Engineer: The target is D-ribose pyranase: MKKRGILNAQLSAYIAALGHMDTFMIGDAGMPIPEGVPVVDLALCGGVPTFIQTMDAVLEEAEVEFYTLAEEIHEKNPRLLAYIQEKLPGIGHEFIPHTELKRMSANVRFAIRTGEFTPYPNIILRAGVAFPA

The starting nanobody, numbered sequentially along its chain, is: QVQLVESGGGSVQPGESLRLSCQASGRSVSGLYAAWYRQAPGKQRELVARITTDDKPHYGDSAWGRFTISRDNTRNTVYLQMTSLNVEDTAVYYCNGVYDSEDDPDIVKSYWGRGTQVTVSS

Structure prediction before any mutation:
Amino acid sequence: MKKRGILNAQLSAYIAALGHMDTFMIGDAGMPIPEGVPVVDLALCGGVPTFIQTMDAVLEEAEVEFYTLAEEIHEKNPRLLAYIQEKLPGIGHEFIPHTELKRMSANVRFAIRTGEFTPYPNIILRAGVAFPA
Amino acid sequence: QVQLVESGGGSVQPGESLRLSCQASGRSVSGLYAAWYRQAPGKQRELVARITTDDKPHYGDSAWGRFTISRDNTRNTVYLQMTSLNVEDTAVYYCNGVYDSEDDPDIVKSYWGRGTQVTVSS
């Protein structure tokens, strides 16, 4: 048994396979998954796991250099936006309409479905390098 | 059925220009979230440029300042204008496009062309 970090075997394998510039998504319980994108479905029930729990676990093991969020998060989920900005300070990011975020998600390496019920928590993350420049 | 077909690749010398074309069939490019990717031997496929359905472009680091993505709805084509080419631009260039499903607008589908080779050599 692993002593710490992500215990889910499928998620651990997908994270370990990330190369520099690869993208992946963490989404809410209801986010449609594009055709052909592998899904790690962690949703047990509403609110379990939360987006925050999932993001915390992923960021312990994956280096991230850029993120993309829906513009709508500013008005509809400012508390989650504040968490994301605090957790990923100083890295590149963009805000795009939710409809465009959905289209961008068609090319991620995999998607993680959480039990998150609050609106617009979907994030596309781009993997960085884990060693100093 | 949706198909994307690239053309315009070839061999050029450093400093020269090429324009790549990606012609869509089956649906209009006006609804297409389009991108150009490239893959050099031994490297991961990387984003070169993308253009939203409302014509907002975004460029990857390798393309910044040298390449331009555009859409021509009349010809049903997405272009990549490449200038100031160098040997590091040698790769297979792929057209990618994403459409919303006509049956379920919450579902999207990604389509890929077969690629066109660009070779830059002195």

Analyst: Every structure and binding effect here is computed rather than measured.

Engineer: What happens with N96D and V108L, both in the nanobody's CDR3?

Analyst: The modelled interface deteriorates sharply. Originally, N96 hydrogen-bonds to target N107, while V108 rests against target P34, K102, R103 and A106 and pairs its backbone with that of E35. The variant has no reliable placement, so its contacts are unknown. Either the new charge or the larger side chain could be responsible.

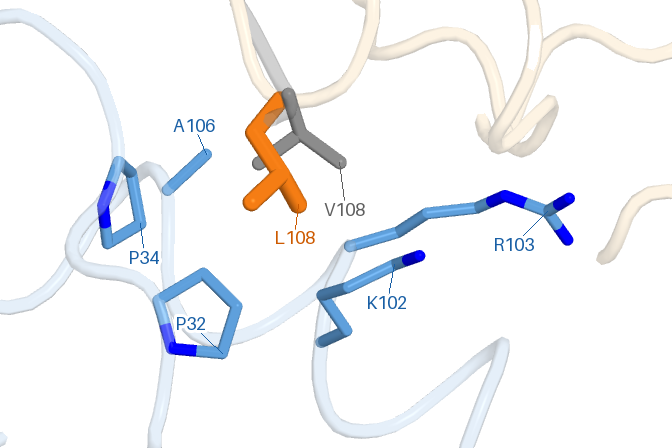
V108L is overlaid on the earlier pose near target P34, K102, R103 and A106, with the old side chain gray, the new one orange and target residues blue. In every panel, a dashed line is a polar contact in that particular model; the text counts only contacts that most of the models share.

Engineer: And Y33R, in CDR1?

Analyst: Predicted binding is greatly reduced. Y33 lies against E100, R103 and M104 on a target helix, and with arginine the complex cannot be modelled confidently. Losing a flat ring and bringing positive charge near target R103 may both hurt.

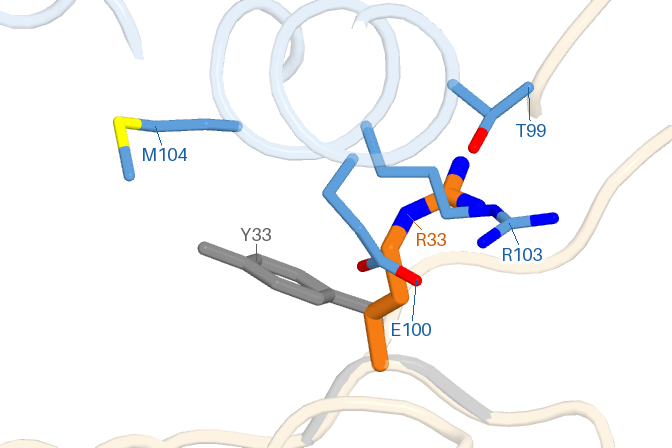
Y33R is overlaid on the earlier pose beside target E100, R103 and M104.

Engineer: What about V108I alone?

Analyst: It is far inferior by the score, with no dependable pose. Isoleucine adds just one carbon, which suggests that valine's space between the target's P34 loop and its helix is tight.

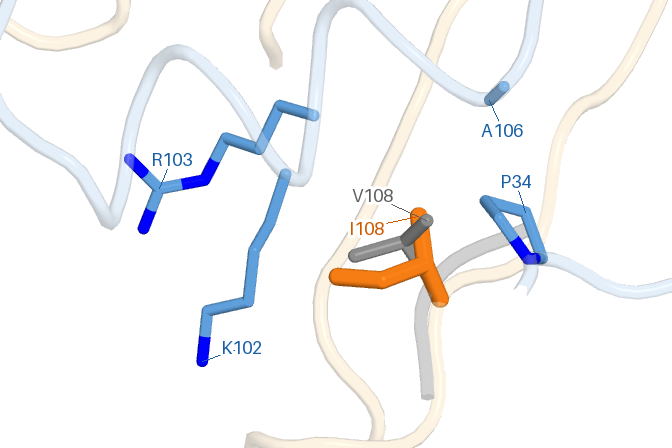
V108I is shown with target P34, K102, R103 and A106.

Engineer: Suppose V108L comes with D106V, also in CDR3?

Analyst: The modelled interface deteriorates badly, and placement is again uncertain. Nanobody D106 originally sits against target P32. I can't separate the mutations, though every design with a larger residue at 108 has fared poorly, consistent with crowding.

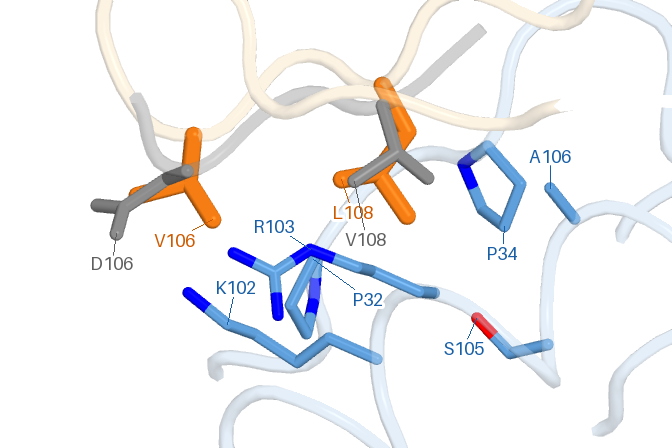
V108L and D106V appear near target P32, P34, K102, R103 and A106.

Engineer: How does I107T do in the same loop?

Analyst: Predicted binding is reduced. Nanobody I107 only grazes target P32 and I33. Threonine settles against P32, but nanobody S110 loses its hydrogen bond to target N107, which may outweigh that closer fit.

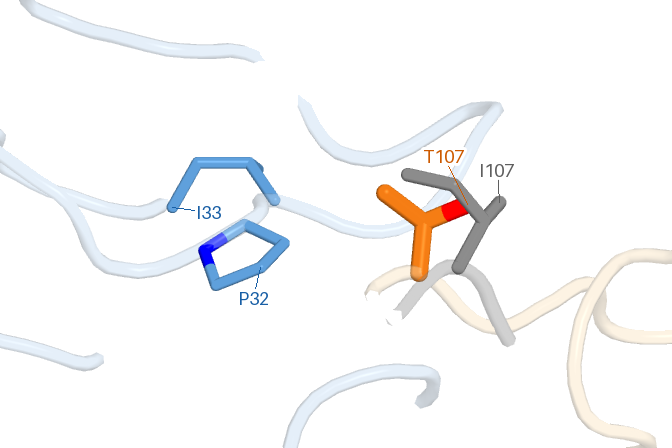
I107T is drawn beside target P32 and I33.

Engineer: And V98G, earlier in CDR3?

Analyst: That design is much inferior by the score. V98 nestles against target R103 and A106, and glycine yields no trustworthy pose. Removing the side chain probably leaves a gap and loosens the loop. The starting design remains the running best.

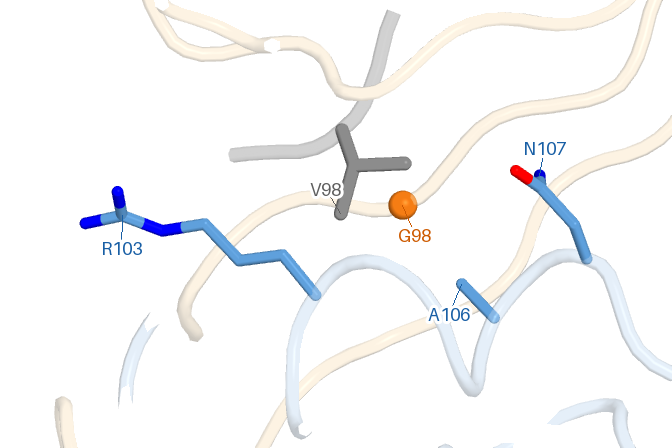
V98G is shown with target R103, A106 and N107.

Engineer: What does H58Y do in CDR2?

Analyst: The modelled interface improves greatly. Histidine only brushes target E94, whereas tyrosine lies against F66 and hydrogen-bonds to R126, both on target strands. Its longer reach, aromatic ring and hydroxyl seem to suit that mixed hydrophobic and polar patch.

Other contacts shift too. Nanobody T53 engages target E100 more closely, and nanobody D106 gains a salt bridge with target K102, while nanobody Y33, R50 and P105 give up some contact with the helix. H58Y is carried forward in the running best.

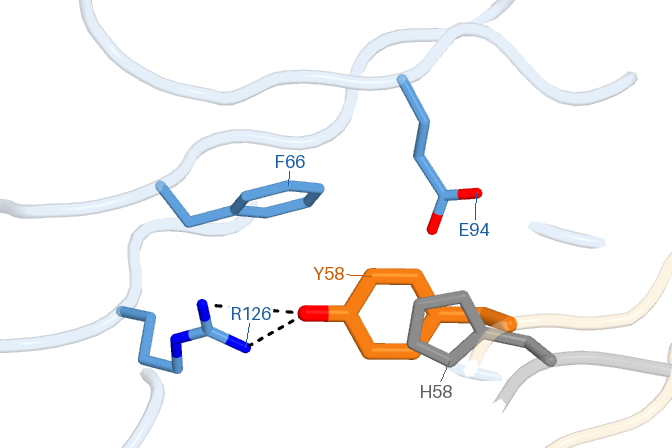
H58Y appears with target F66, E94 and R126.

Engineer: On that background, what about V108G with S110E in CDR3?

Analyst: Predicted binding is strongly reduced. In the running best, V108 contacts target P34 and R103, and S110 skims target A106 and N107. The variant has no credible pose. Lost packing at 108 is a plausible cause, but the glutamate could also contribute.

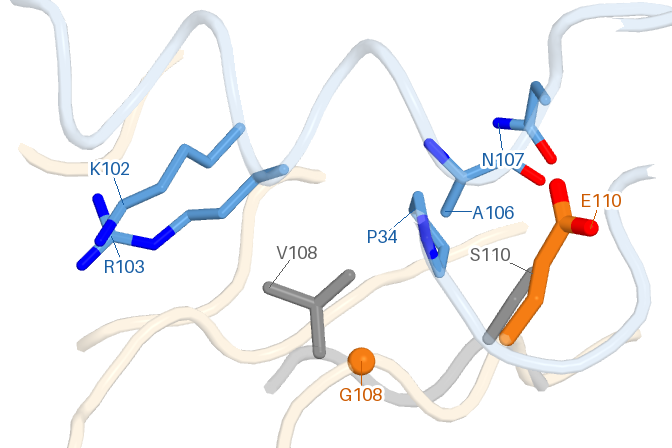
V108G and S110E are overlaid on the earlier pose near target P34, R103, A106 and N107.

Engineer: How does the nanobody respond to I107Q?

Analyst: This design is superior by the score and becomes the running best. Isoleucine has no persistent target contact at this stage, while glutamine hydrogen-bonds to the backbone of target I33. Nanobody Y37 also gains a hydrogen bond to target N107. Polarity alone seems insufficient, given the threonine result; glutamine's longer side chain may be what lets it reach the backbone.

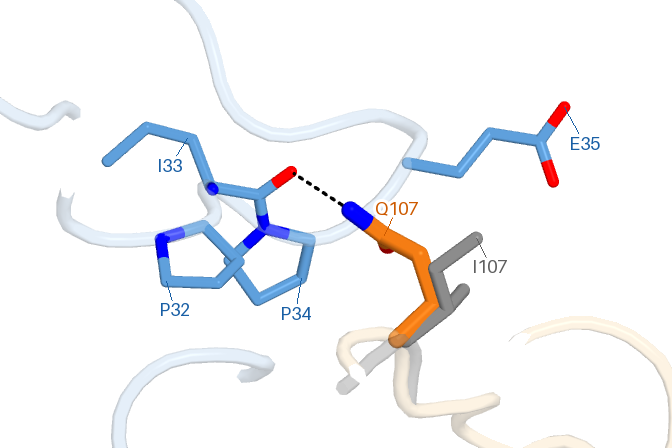
I107Q is drawn beside target P32, I33, P34 and E35.

Engineer: What if T52L in CDR2 is combined with S110N?

Analyst: Predicted binding is improved. Leucine keeps threonine's contact with target E100 and extends to the hydrophobic I96. Where serine made only glancing contact, asparagine rests on target A106 and hydrogen-bonds to its backbone and to N107.

Nanobody Q107 adds a hydrogen bond to the target E35 backbone, while those from nanobody Y37 to target N107 and nanobody T53 to target R103 disappear. Both mutations make chemical sense, but neither is isolated, so they join the running best as a pair.

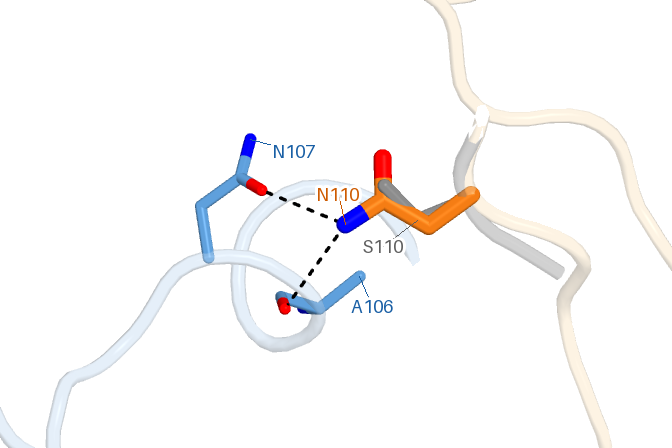
S110N is shown with target A106 and N107.

Engineer: What comes of Y58G together with N110P?

Analyst: The modelled interface deteriorates. Glycine gives up tyrosine's contacts with target F66 and R126. Proline still touches target A106 but lacks asparagine's hydrogen bonds. Nanobody Q107 also loses its bond to target I33, and nanobody D61 approaches the similarly charged target E65. Renewed contact between nanobody Y37 and target N107 apparently cannot compensate, and the blame can't be assigned to one mutation.

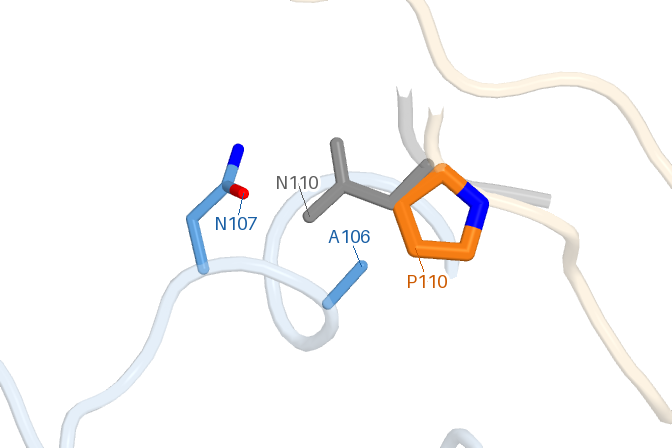
N110P appears beside target A106 and N107.

Engineer: And Y58I by itself?

Analyst: By the score, it is far inferior. Isoleucine only grazes target E94 and I96, losing the F66 packing and the R126 hydrogen bond, although nanobody R50 regains contact with target M104. Hydrophobicity alone seems not to replace tyrosine's reach and hydroxyl. The contacts don't explain why this drop exceeds that of the glycine design.

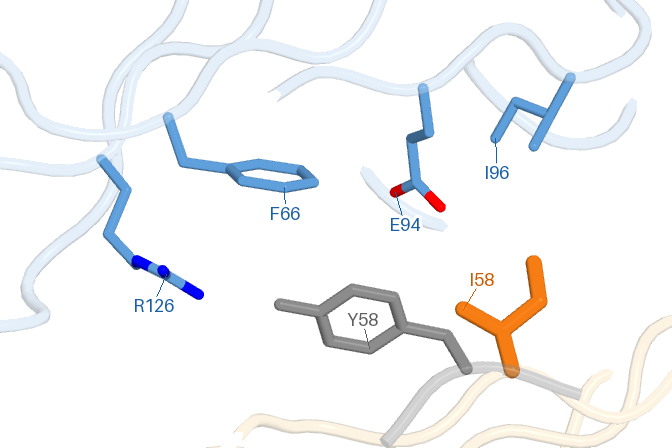
Y58I is drawn with target F66, E94, I96 and R126.

Engineer: What about D100A in CDR3?

Analyst: Predicted binding is markedly reduced. Nanobody D100 forms a salt bridge with target R103, which alanine hardly touches. Framework residue E46 also loses contact with target M21. The charge pairing probably helps anchor CDR3 on the helix.

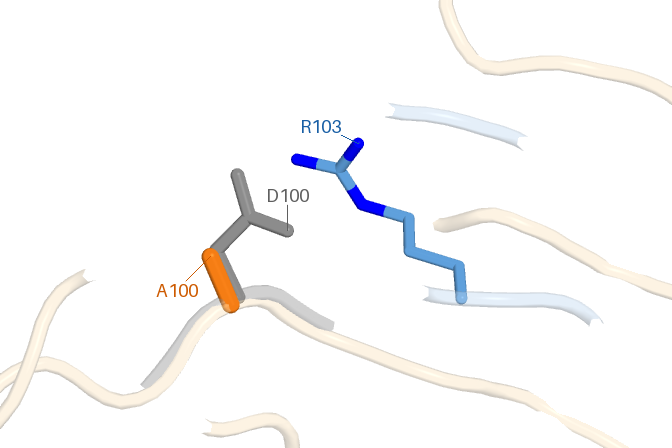
D100A is shown beside target R103.

Engineer: How does T53M fare in CDR2?

Analyst: The modelled interface deteriorates substantially. Threonine hydrogen-bonds to target E100, including through a backbone interaction, and lies against E100 and R103. Methionine keeps the packing but loses the hydrogen bonds. Nanobody Y37, Q44 and R50 gain contacts, and nanobody D54 no longer sits near the like charge of target E100. That the design suffers anyway suggests threonine's small size and hydroxyl matter.

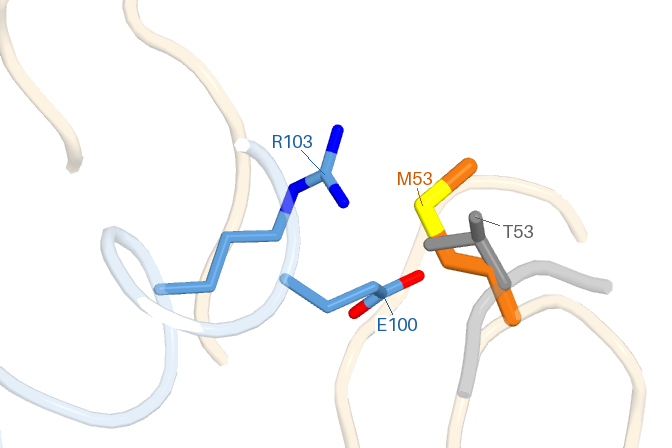
T53M appears with target E100 and R103.

Engineer: And P105S, in CDR3?

Analyst: Predicted binding is reduced. Proline only brushes target K102, and serine makes no lasting contact. Nanobody D106 gains a salt bridge with K102, but nanobody Q107 loses its hydrogen bonds to the target I33 and E35 backbone. Proline's rigidity may hold the loop in the shape that positions Q107.

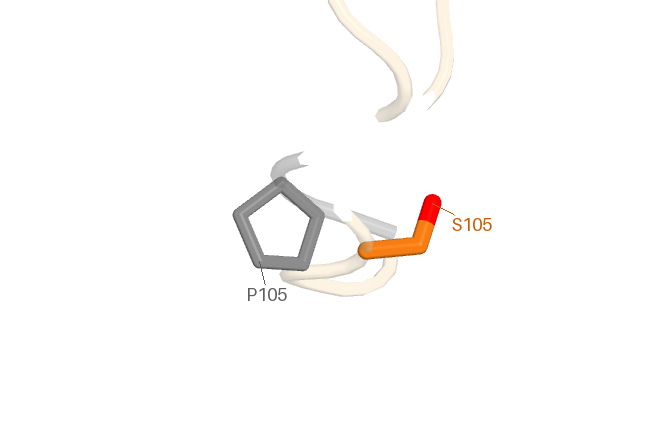
P105S is shown with no target residue close enough to be drawn.

Engineer: Which design is best overall?

Analyst: The one carrying T52L, H58Y, I107Q and S110N. It is far superior to the start by the score, and its interface is confidently predicted.

Its sequence is: QVQLVESGGGSVQPGESLRLSCQASGRSVSGLYAAWYRQAPGKQRELVARILTDDKPYYGDSAWGRFTISRDNTRNTVYLQMTSLNVEDTAVYYCNGVYDSEDDPDQVKNYWGRGTQVTVSS

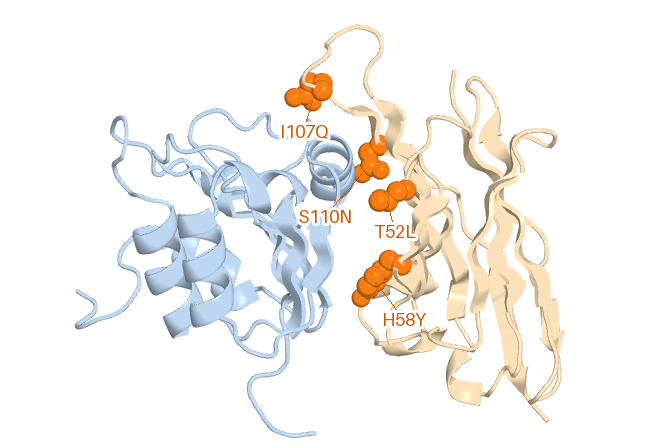
The whole final complex shows the target in pale blue, the nanobody in pale orange and the side chains that differ from the start as orange spheres.

Engineer: So what does this target want from a binder?

Analyst: The predictions favor a close fit around the target helix from E100 to N107. On the nanobody, that means aromatic Y33 against target R103 and M104, compact V98 against R103 and A106, acidic D100 paired with R103, and small, polar T53 bonded to E100. Nanobody V108 fits between target P34 and R103, and no design replacing it holds a reliable pose.

Around that core, they favor tyrosine at nanobody position 58 for target F66 and R126, and glutamine at 107 for the target loop's backbone, probably supported by proline at 105. Leucine at 52, reaching target I96, and asparagine at 110, bonding to target A106 and N107, are favored together. The best design also retains nanobody R50's salt bridge with target E94 and nanobody N96's hydrogen bond to target N107, though neither is tested alone.

The predictions argue against extra bulk at 108, arginine at 33, stripping the side chain from 98, and trading the polar groups at 53, 58 or 100 for purely hydrophobic ones.